# Fitting a helical minibinder to the loops of a flavodoxin-like domain

Aromatic side chains offer a binder greasy surface to bury, but when they lie in loops among polar and charged groups, the binder must cover them without stranding those neighbours away from water. That was the problem posed by this site on a flavodoxin-like domain-containing protein from Planococcaceae.

Target sequence: MKIGIIVHSQTGHTLLVGERLREKLQSDGHEVRLMRMQNLEKEEAKNPTDVQLDSLPETKGYDALIFGAWVQGFTLCPGFIKYAEQLPDLGQASVSCFLTQQFRYKWMGGNRAMSKMTTSLETKGAVVKSTAIINWSHKKREQQIEELAERFTRQYKA

Starting binder, 63 residues: SNPRRRRMRRTLKKRIRLTEEQIEDLREELRNSSSSGERRSLKNQIFTLEQLLASLKRQLAAV

Structure prediction before any mutation:
């Protein structure tokens, strides 16, 4: 399959997860493109209107898409919100979503941020197949990443 | 008494305790950090969790 992985990553945590997914999907024989976005601003943007993105990854031409972002405070990072607002109709594209969250537990903002992420993509016509949250300060972070990679890539094998 | 309200109260108390625990761990990291960027990030994380803690305590008081 041709699979696009689109991440918004400021500090590299979300990008690292995207790289793990790319490596596993490529080892399974898929054509994979990993695309990163960052905010151009030096200061942490609080609202989407304050964001300028360094790129706007294309969503067309893929058999499936994986979106990655991160939790800022208690909600979805403004950069991904800005990107999603500018997306064209996704035409019922199959998507999976993951978030990285600094805090240990999903109820510390991750669940709320995932709801906003999936709603934003569904509003554009996407069909969300799988979701995952990586708690970056959890002692089993690497196990969480490996479990995400196994579960997300399994959906493309048969 | 109301078993649903008792379960909610137990959940909120546990979340308060876990939030306090992570705040203390972040404060320890802050005490040991010399990088200005890392220190700013830790302070922001602590402030964010302190807001969550206050919200959880208000929710518990209302149950």
């Amino acid at each position: 399959m041709k699979i696009g992985i689109i991440v918004h990553s400021q500090t590299g945590h979300t990008l690292l997860v995207g790289e793990r997914l790319r490596e596993k999907l490529q080892s399974d024989g898929h054509e994979v493109r990993l695309m990163r976005m960052q905010n151009l601003e030096k200061e942490e943007a609080k609202n989407p209107t304050d964001v300028q993105l360094d790129s706007l990854p294309e969503t067309k031409g893929y058999d499936a898409l994986i979106f990655g972002a991160w939790v800022q405070g208690f909600t979805l990072c403004p950069g991904f919100i800005k990107y999603a607002e500018q997306l064209p109709d996704l035409g019922q594209a199959s998507v999976s979503c993951f978030l990285t969250q600094q805090f240990r537990y999903k109820w510390m903002g991750g669940n709320r941020a995932m709801s906003k992420m999936t709603t934003s993509l569904e509003t554009k016509g996407a069909v969300v197949k799988s979701t995952a949250i990586i708690n970056w300060s959890h002692k089993k972070r690497e196990q969480q990443i490996e479990e995400l990679a196994e579960r997300f890539t399994r959906q493309y094998k048969a | 008494s109301n078993p649903r309200r008792r379960r909610m109260r137990r959940t909120l108390k546990k979340r308060i305790r876990l939030t306090e625990e992570q705040i203390e761990d972040l404060r320890e990291e802050l005490r040991n950090s010399s990088s200005s960027g890392e220190r700013r990030s830790l302070k922001n994380q602590i402030f964010t969790l302190e807001q969550l803690l206050a919200s959880l305590k208000r929710q518990l008081a209302a149950v």

All structures and binding outcomes described here were predicted by computer, and none came from an assay. Each trial made one substitution in the current lead, meaning the best design up to that point, and was judged against it.

## Around the target's Phe103

The first trial, L26Y, replaced a leucine in the binder's first helix that had no consistent contact with the target. The substitution improved the predicted affinity. The new tyrosine rested against the target's Phe103, probably burying ring surface that leucine had left uncovered. This variant became the current lead.

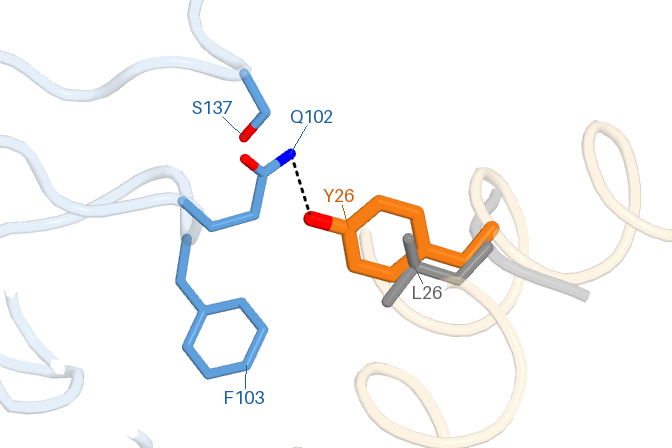
L26Y near the target's Gln102, Phe103 and Ser137, with the old side chain gray, the new one orange and target residues blue. The close-ups each come from a single predicted structure, whose polar contacts are dashed; the description keeps to bonds found in a majority of the models.

Next, L49V shortened a second-helix leucine that also lay against the target's Phe103. This binder was predicted to bind far more weakly than the current lead. Valine still reached Phe103, but the binder's Gln22 lost touch with that ring, and both Gln22 and Thr19 now met the target's Met108. The shorter side chain may have let the helices settle differently. Leu49 stayed.

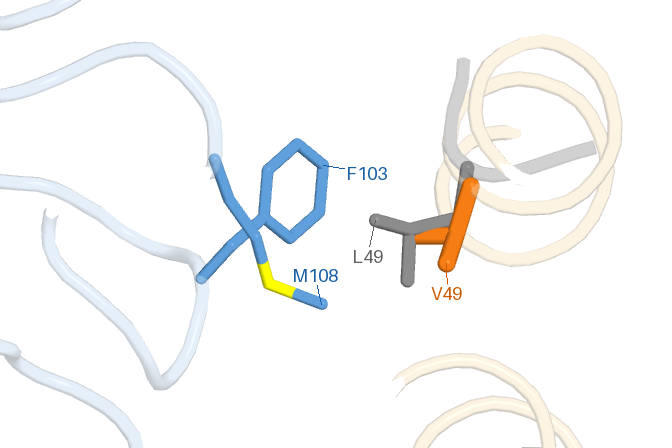
L49V with the target's Phe103 and Met108.

## Beside the target's Tyr105 and Trp107

L18Y put a ring in place of a first-helix leucine that sat against the target's Tyr105 and Trp107. The modelled complex was much weaker. Tyrosine kept both partners, yet the binder's Gln22 again parted from the target's Phe103, suggesting that the extra bulk disturbed the fit one helical turn away. Leu18 was retained.

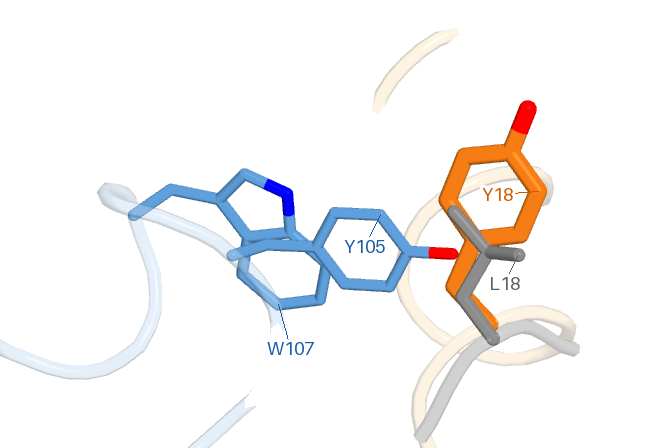
L18Y beside the target's Tyr105 and Trp107.

R15V removed the binder arginine that lay along the target's Trp107. Here the substitution sharply lowered predicted binding, and no reliable bound arrangement emerged. Arginine can lay its long chain and flat, positive tip over an indole ring, which short, neutral valine probably could not imitate. Arg15 remained.

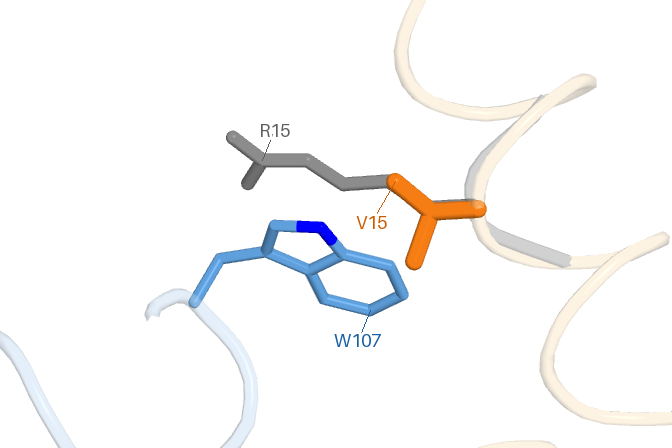
R15V overlaid on the earlier design's pose, with the target's Trp107.

L18M returned to the leucine touching the target's Tyr105 and Trp107. With methionine there, the computed affinity was compromised, though less than with tyrosine. Both contacts survived, and the binder's Leu56 gained one with Trp107, so the contacts alone did not explain the decline. Leucine's compact, branched shape may simply have fitted better than either replacement, and it was kept.

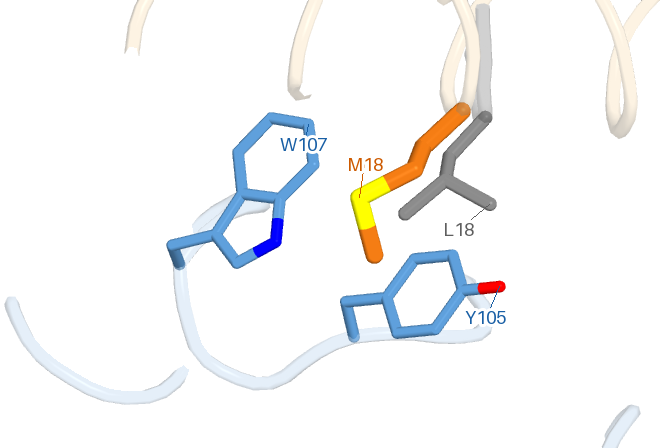
L18M beside the target's Tyr105 and Trp107.

## The polar patch at the target's Arg104 and Ser137

Q22M altered a first-helix glutamine that pressed against the target's Phe103 and Arg104 while hydrogen-bonding to the Arg104 backbone and to Ser137. The variant was expected to bind far less strongly than the current lead. Methionine touched Phe103, Arg104, Tyr105 and Met108, but the hydrogen bonds were gone, as was the salt bridge from the binder's Asp25 to Arg104. Broader greasy contact apparently could not pay for leaving polar groups unpartnered. Gln22 stayed.

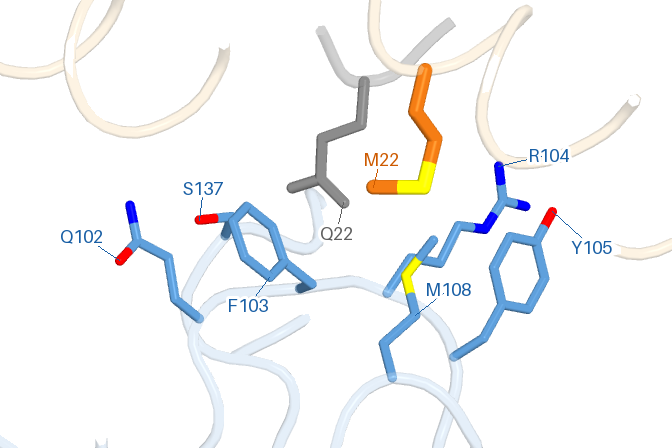
Q22M among the target's Gln102, Phe103, Arg104, Tyr105, Met108 and Ser137.

Q22D exchanged the same hydrogen-bonding glutamine for a short, acidic residue. The predicted complex was much weaker, and the binder could not be placed with confidence. An acid might seem a natural partner for the target's Arg104, but aspartate has less reach and cannot donate a hydrogen bond. Both failed replacements lacked glutamine's amide, which was probably what this position needed. The current lead was unchanged.

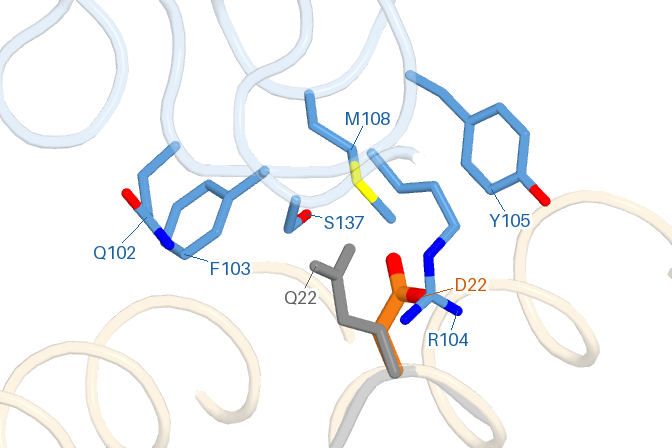
Q22D overlaid on the earlier design's pose, with the target's Gln102, Phe103, Arg104, Tyr105, Met108 and Ser137.

## The binder's second helix

L49D placed a negative charge where leucine had met the target's Phe103. Here predicted binding fell steeply, leaving no trustworthy model of the complex. Burying a carboxylate against a phenyl ring would cost it its surrounding water and offer little in return, a likely reason for the loss. Leu49 was kept.

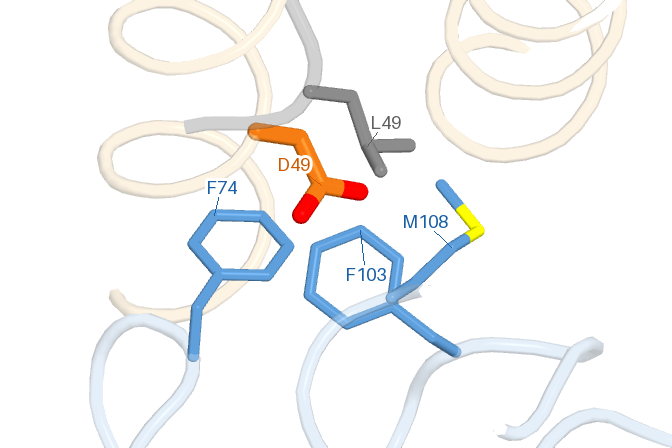
L49D with the target's Phe74, Phe103 and Met108.

T48I replaced a threonine that touched the target's Gly73, Phe74 and Phe103. The computed affinity was essentially conserved. Isoleucine met the same residues and, like threonine, branches at its first side-chain carbon. Trading the hydroxyl for hydrocarbon within that shape seemed to achieve little, and the substitution was not carried forward.

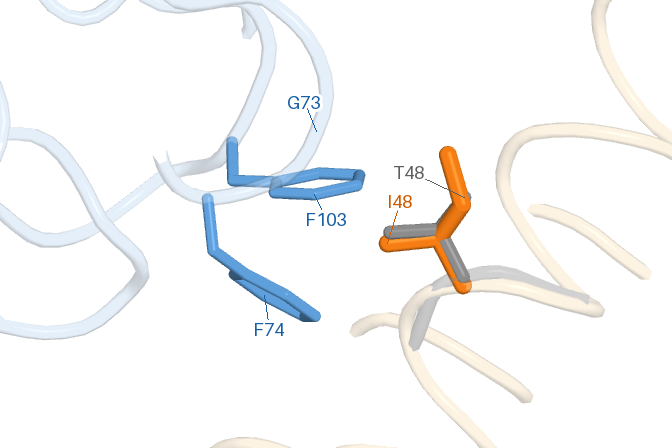
T48I with the target's Gly73, Phe74 and Phe103.

L52R changed a leucine lying against the target's Phe74 and Met108. This binder was predicted to bind much more weakly than the current lead, and its position on the target became uncertain. A long, charged side chain was probably hard to accommodate between these nonpolar partners. Leu52 remained.

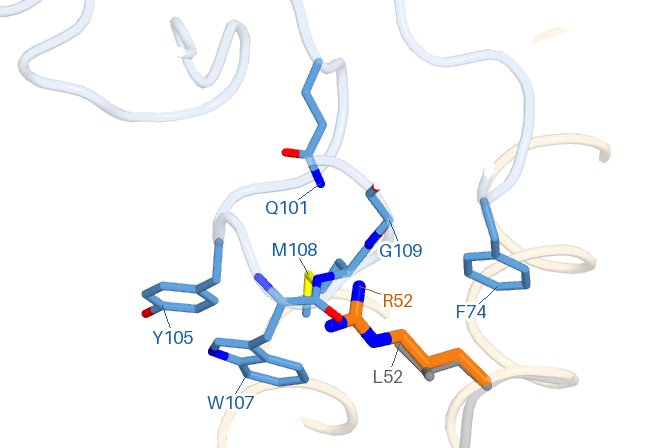
L52R overlaid on the earlier design's pose, with the target's Phe74, Gln101, Tyr105, Trp107, Met108 and Gly109.

## The first helix at the target's Trp107 and Phe103

R15F offered the target's Trp107 an aromatic partner in place of the binder's arginine. The modelled complex was far weaker, with no dependable binding geometry. Since neither a small nor a large hydrophobic residue had worked, arginine's positive charge or flexible reach probably mattered more than greasy surface. Arg15 stayed.

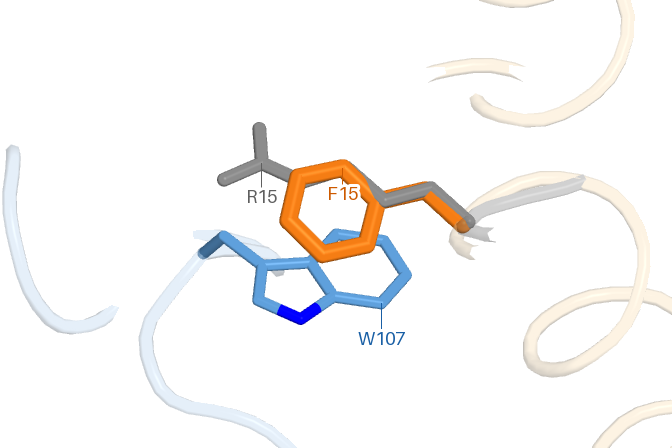
R15F overlaid on the earlier design's pose, with the target's Trp107.

Y26H gave the binder a smaller, more polar ring where tyrosine had rested on the target's Phe103. Here the substitution lowered predicted binding. Histidine only grazed Phe103, supporting the idea that tyrosine helped by covering it. Tyr26 was retained.

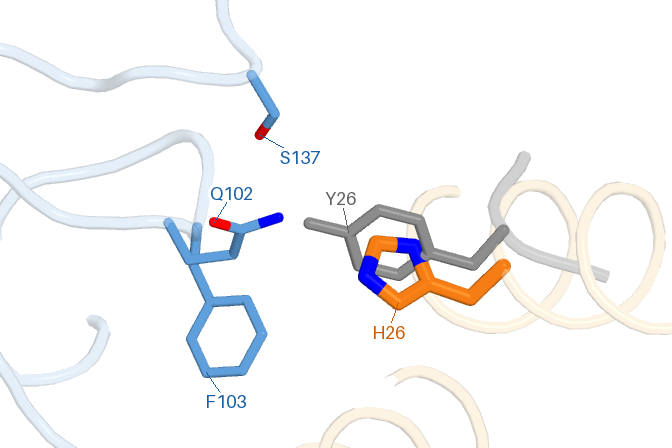
Y26H near the target's Gln102, Phe103 and Ser137.

## Both helices against the target's Phe103

L49M swapped the second-helix leucine on the target's Phe103 for a longer, unbranched residue. The predicted affinity was severely compromised. Methionine kept that contact and also reached the target's Met108, so no missing partner accounted for the drop. As with valine, being hydrophobic was apparently insufficient without leucine's shape. Leu49 remained.

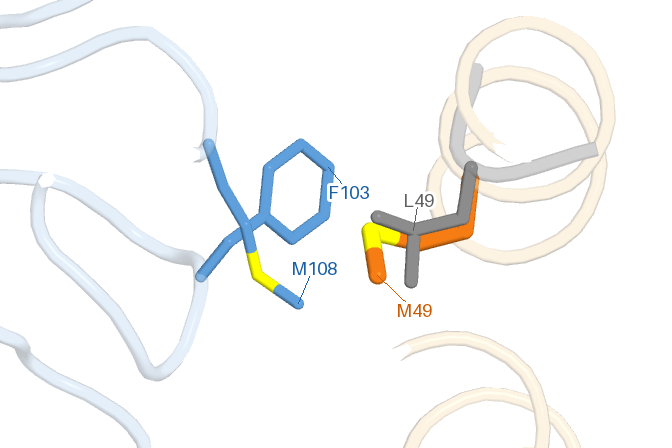
L49M with the target's Phe103 and Met108.

T48L revisited the threonine beside the target's Gly73, Phe74 and Phe103. This binder was predicted to bind more strongly than the current lead. Leucine gave up Gly73 but lay against both phenylalanines. Because the similarly greasy isoleucine had not helped, the gain probably came from shape: leucine branches farther from the backbone, which may have suited the rings and generally suits a helix. This variant, carrying L26Y and T48L, became the current lead.

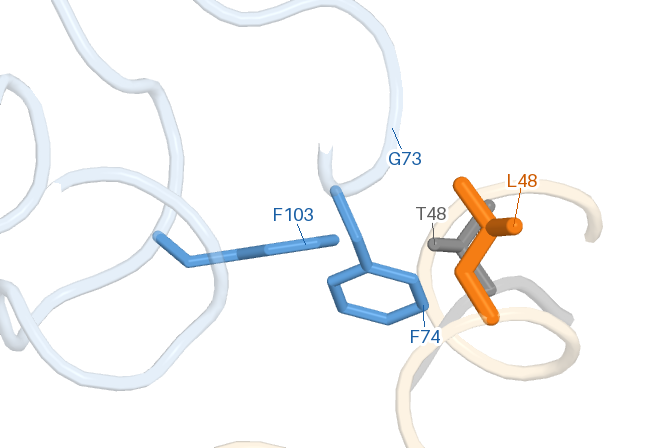
T48L with the target's Gly73, Phe74 and Phe103.

Y26D replaced the tyrosine covering the target's Phe103 with aspartate. The computed complex was weaker. Aspartate made no lasting contact with the target, and although the binder's Asp25 now lay against the target's Arg104, its Gln22 lost the hydrogen bond to the target's Ser137. Like leucine and histidine here, aspartate probably left too much of Phe103 exposed. Tyr26 stayed.

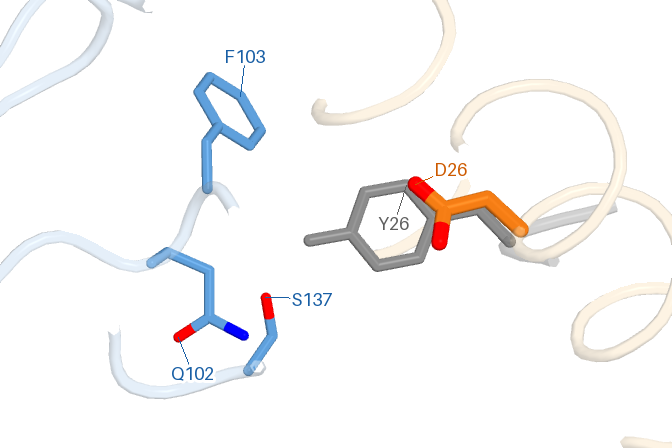
Y26D near the target's Gln102, Phe103 and Ser137.

L49Y introduced a large ring in place of the leucine touching the target's Phe103. Here predicted binding dropped sharply, and no convincing bound structure was found. Tyrosine may have been too bulky for a space that had also disfavoured shorter, charged and unbranched replacements. The substitution was discarded.

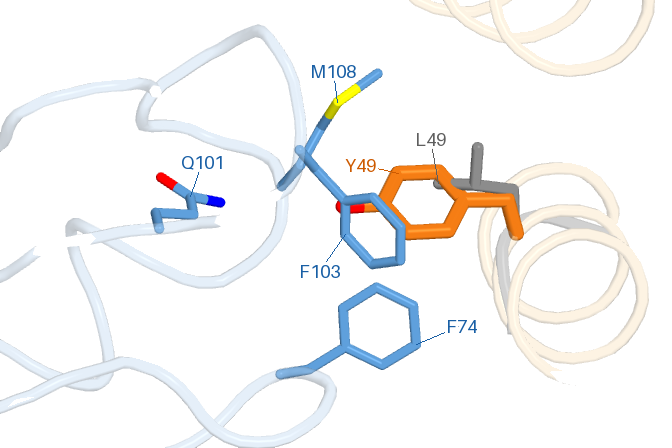
L49Y overlaid on the earlier design's pose, with the target's Phe74, Gln101, Phe103 and Met108.

## What this target wants from a binder

The best design overall combined L26Y and T48L. It was predicted to bind far better than the starting binder, through a confidently modelled interface.

Final binder: SNPRRRRMRRTLKKRIRLTEEQIEDYREELRNSSSSGERRSLKNQIFLLEQLLASLKRQLAAV

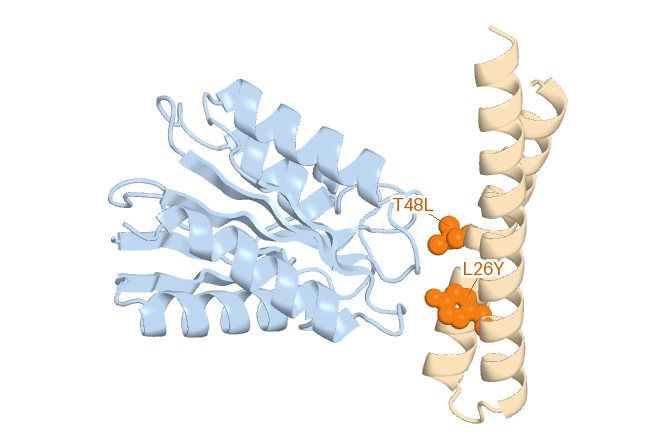
The whole final complex, with the target pale blue, the binder pale orange and the side chains that differ from the start as orange spheres.

The predictions favored surrounding the target's Phe103 with closely fitted side chains: a large aromatic at binder position 26 and leucines at 48 and 49, with the untested Gln45 alongside. They also favored leucine at 52, against the target's Phe74 and Met108, and at 18, against its Tyr105 and Trp107.

Polar chemistry carried the rest of the modelled interface. The binder's Arg15 was preferred against the target's Trp107, and its Gln22 for hydrogen bonds to the Arg104 backbone and Ser137. The binder's Asp25 formed a salt bridge with Arg104, though it was never varied.

The predictions argued against hydrophobic replacements at binder positions 15 and 22, aspartate at 22, 26 or 49, histidine at 26 and arginine at 52. They also disfavoured reshaping the leucines at 18 and 49, even when the replacement touched more of the target.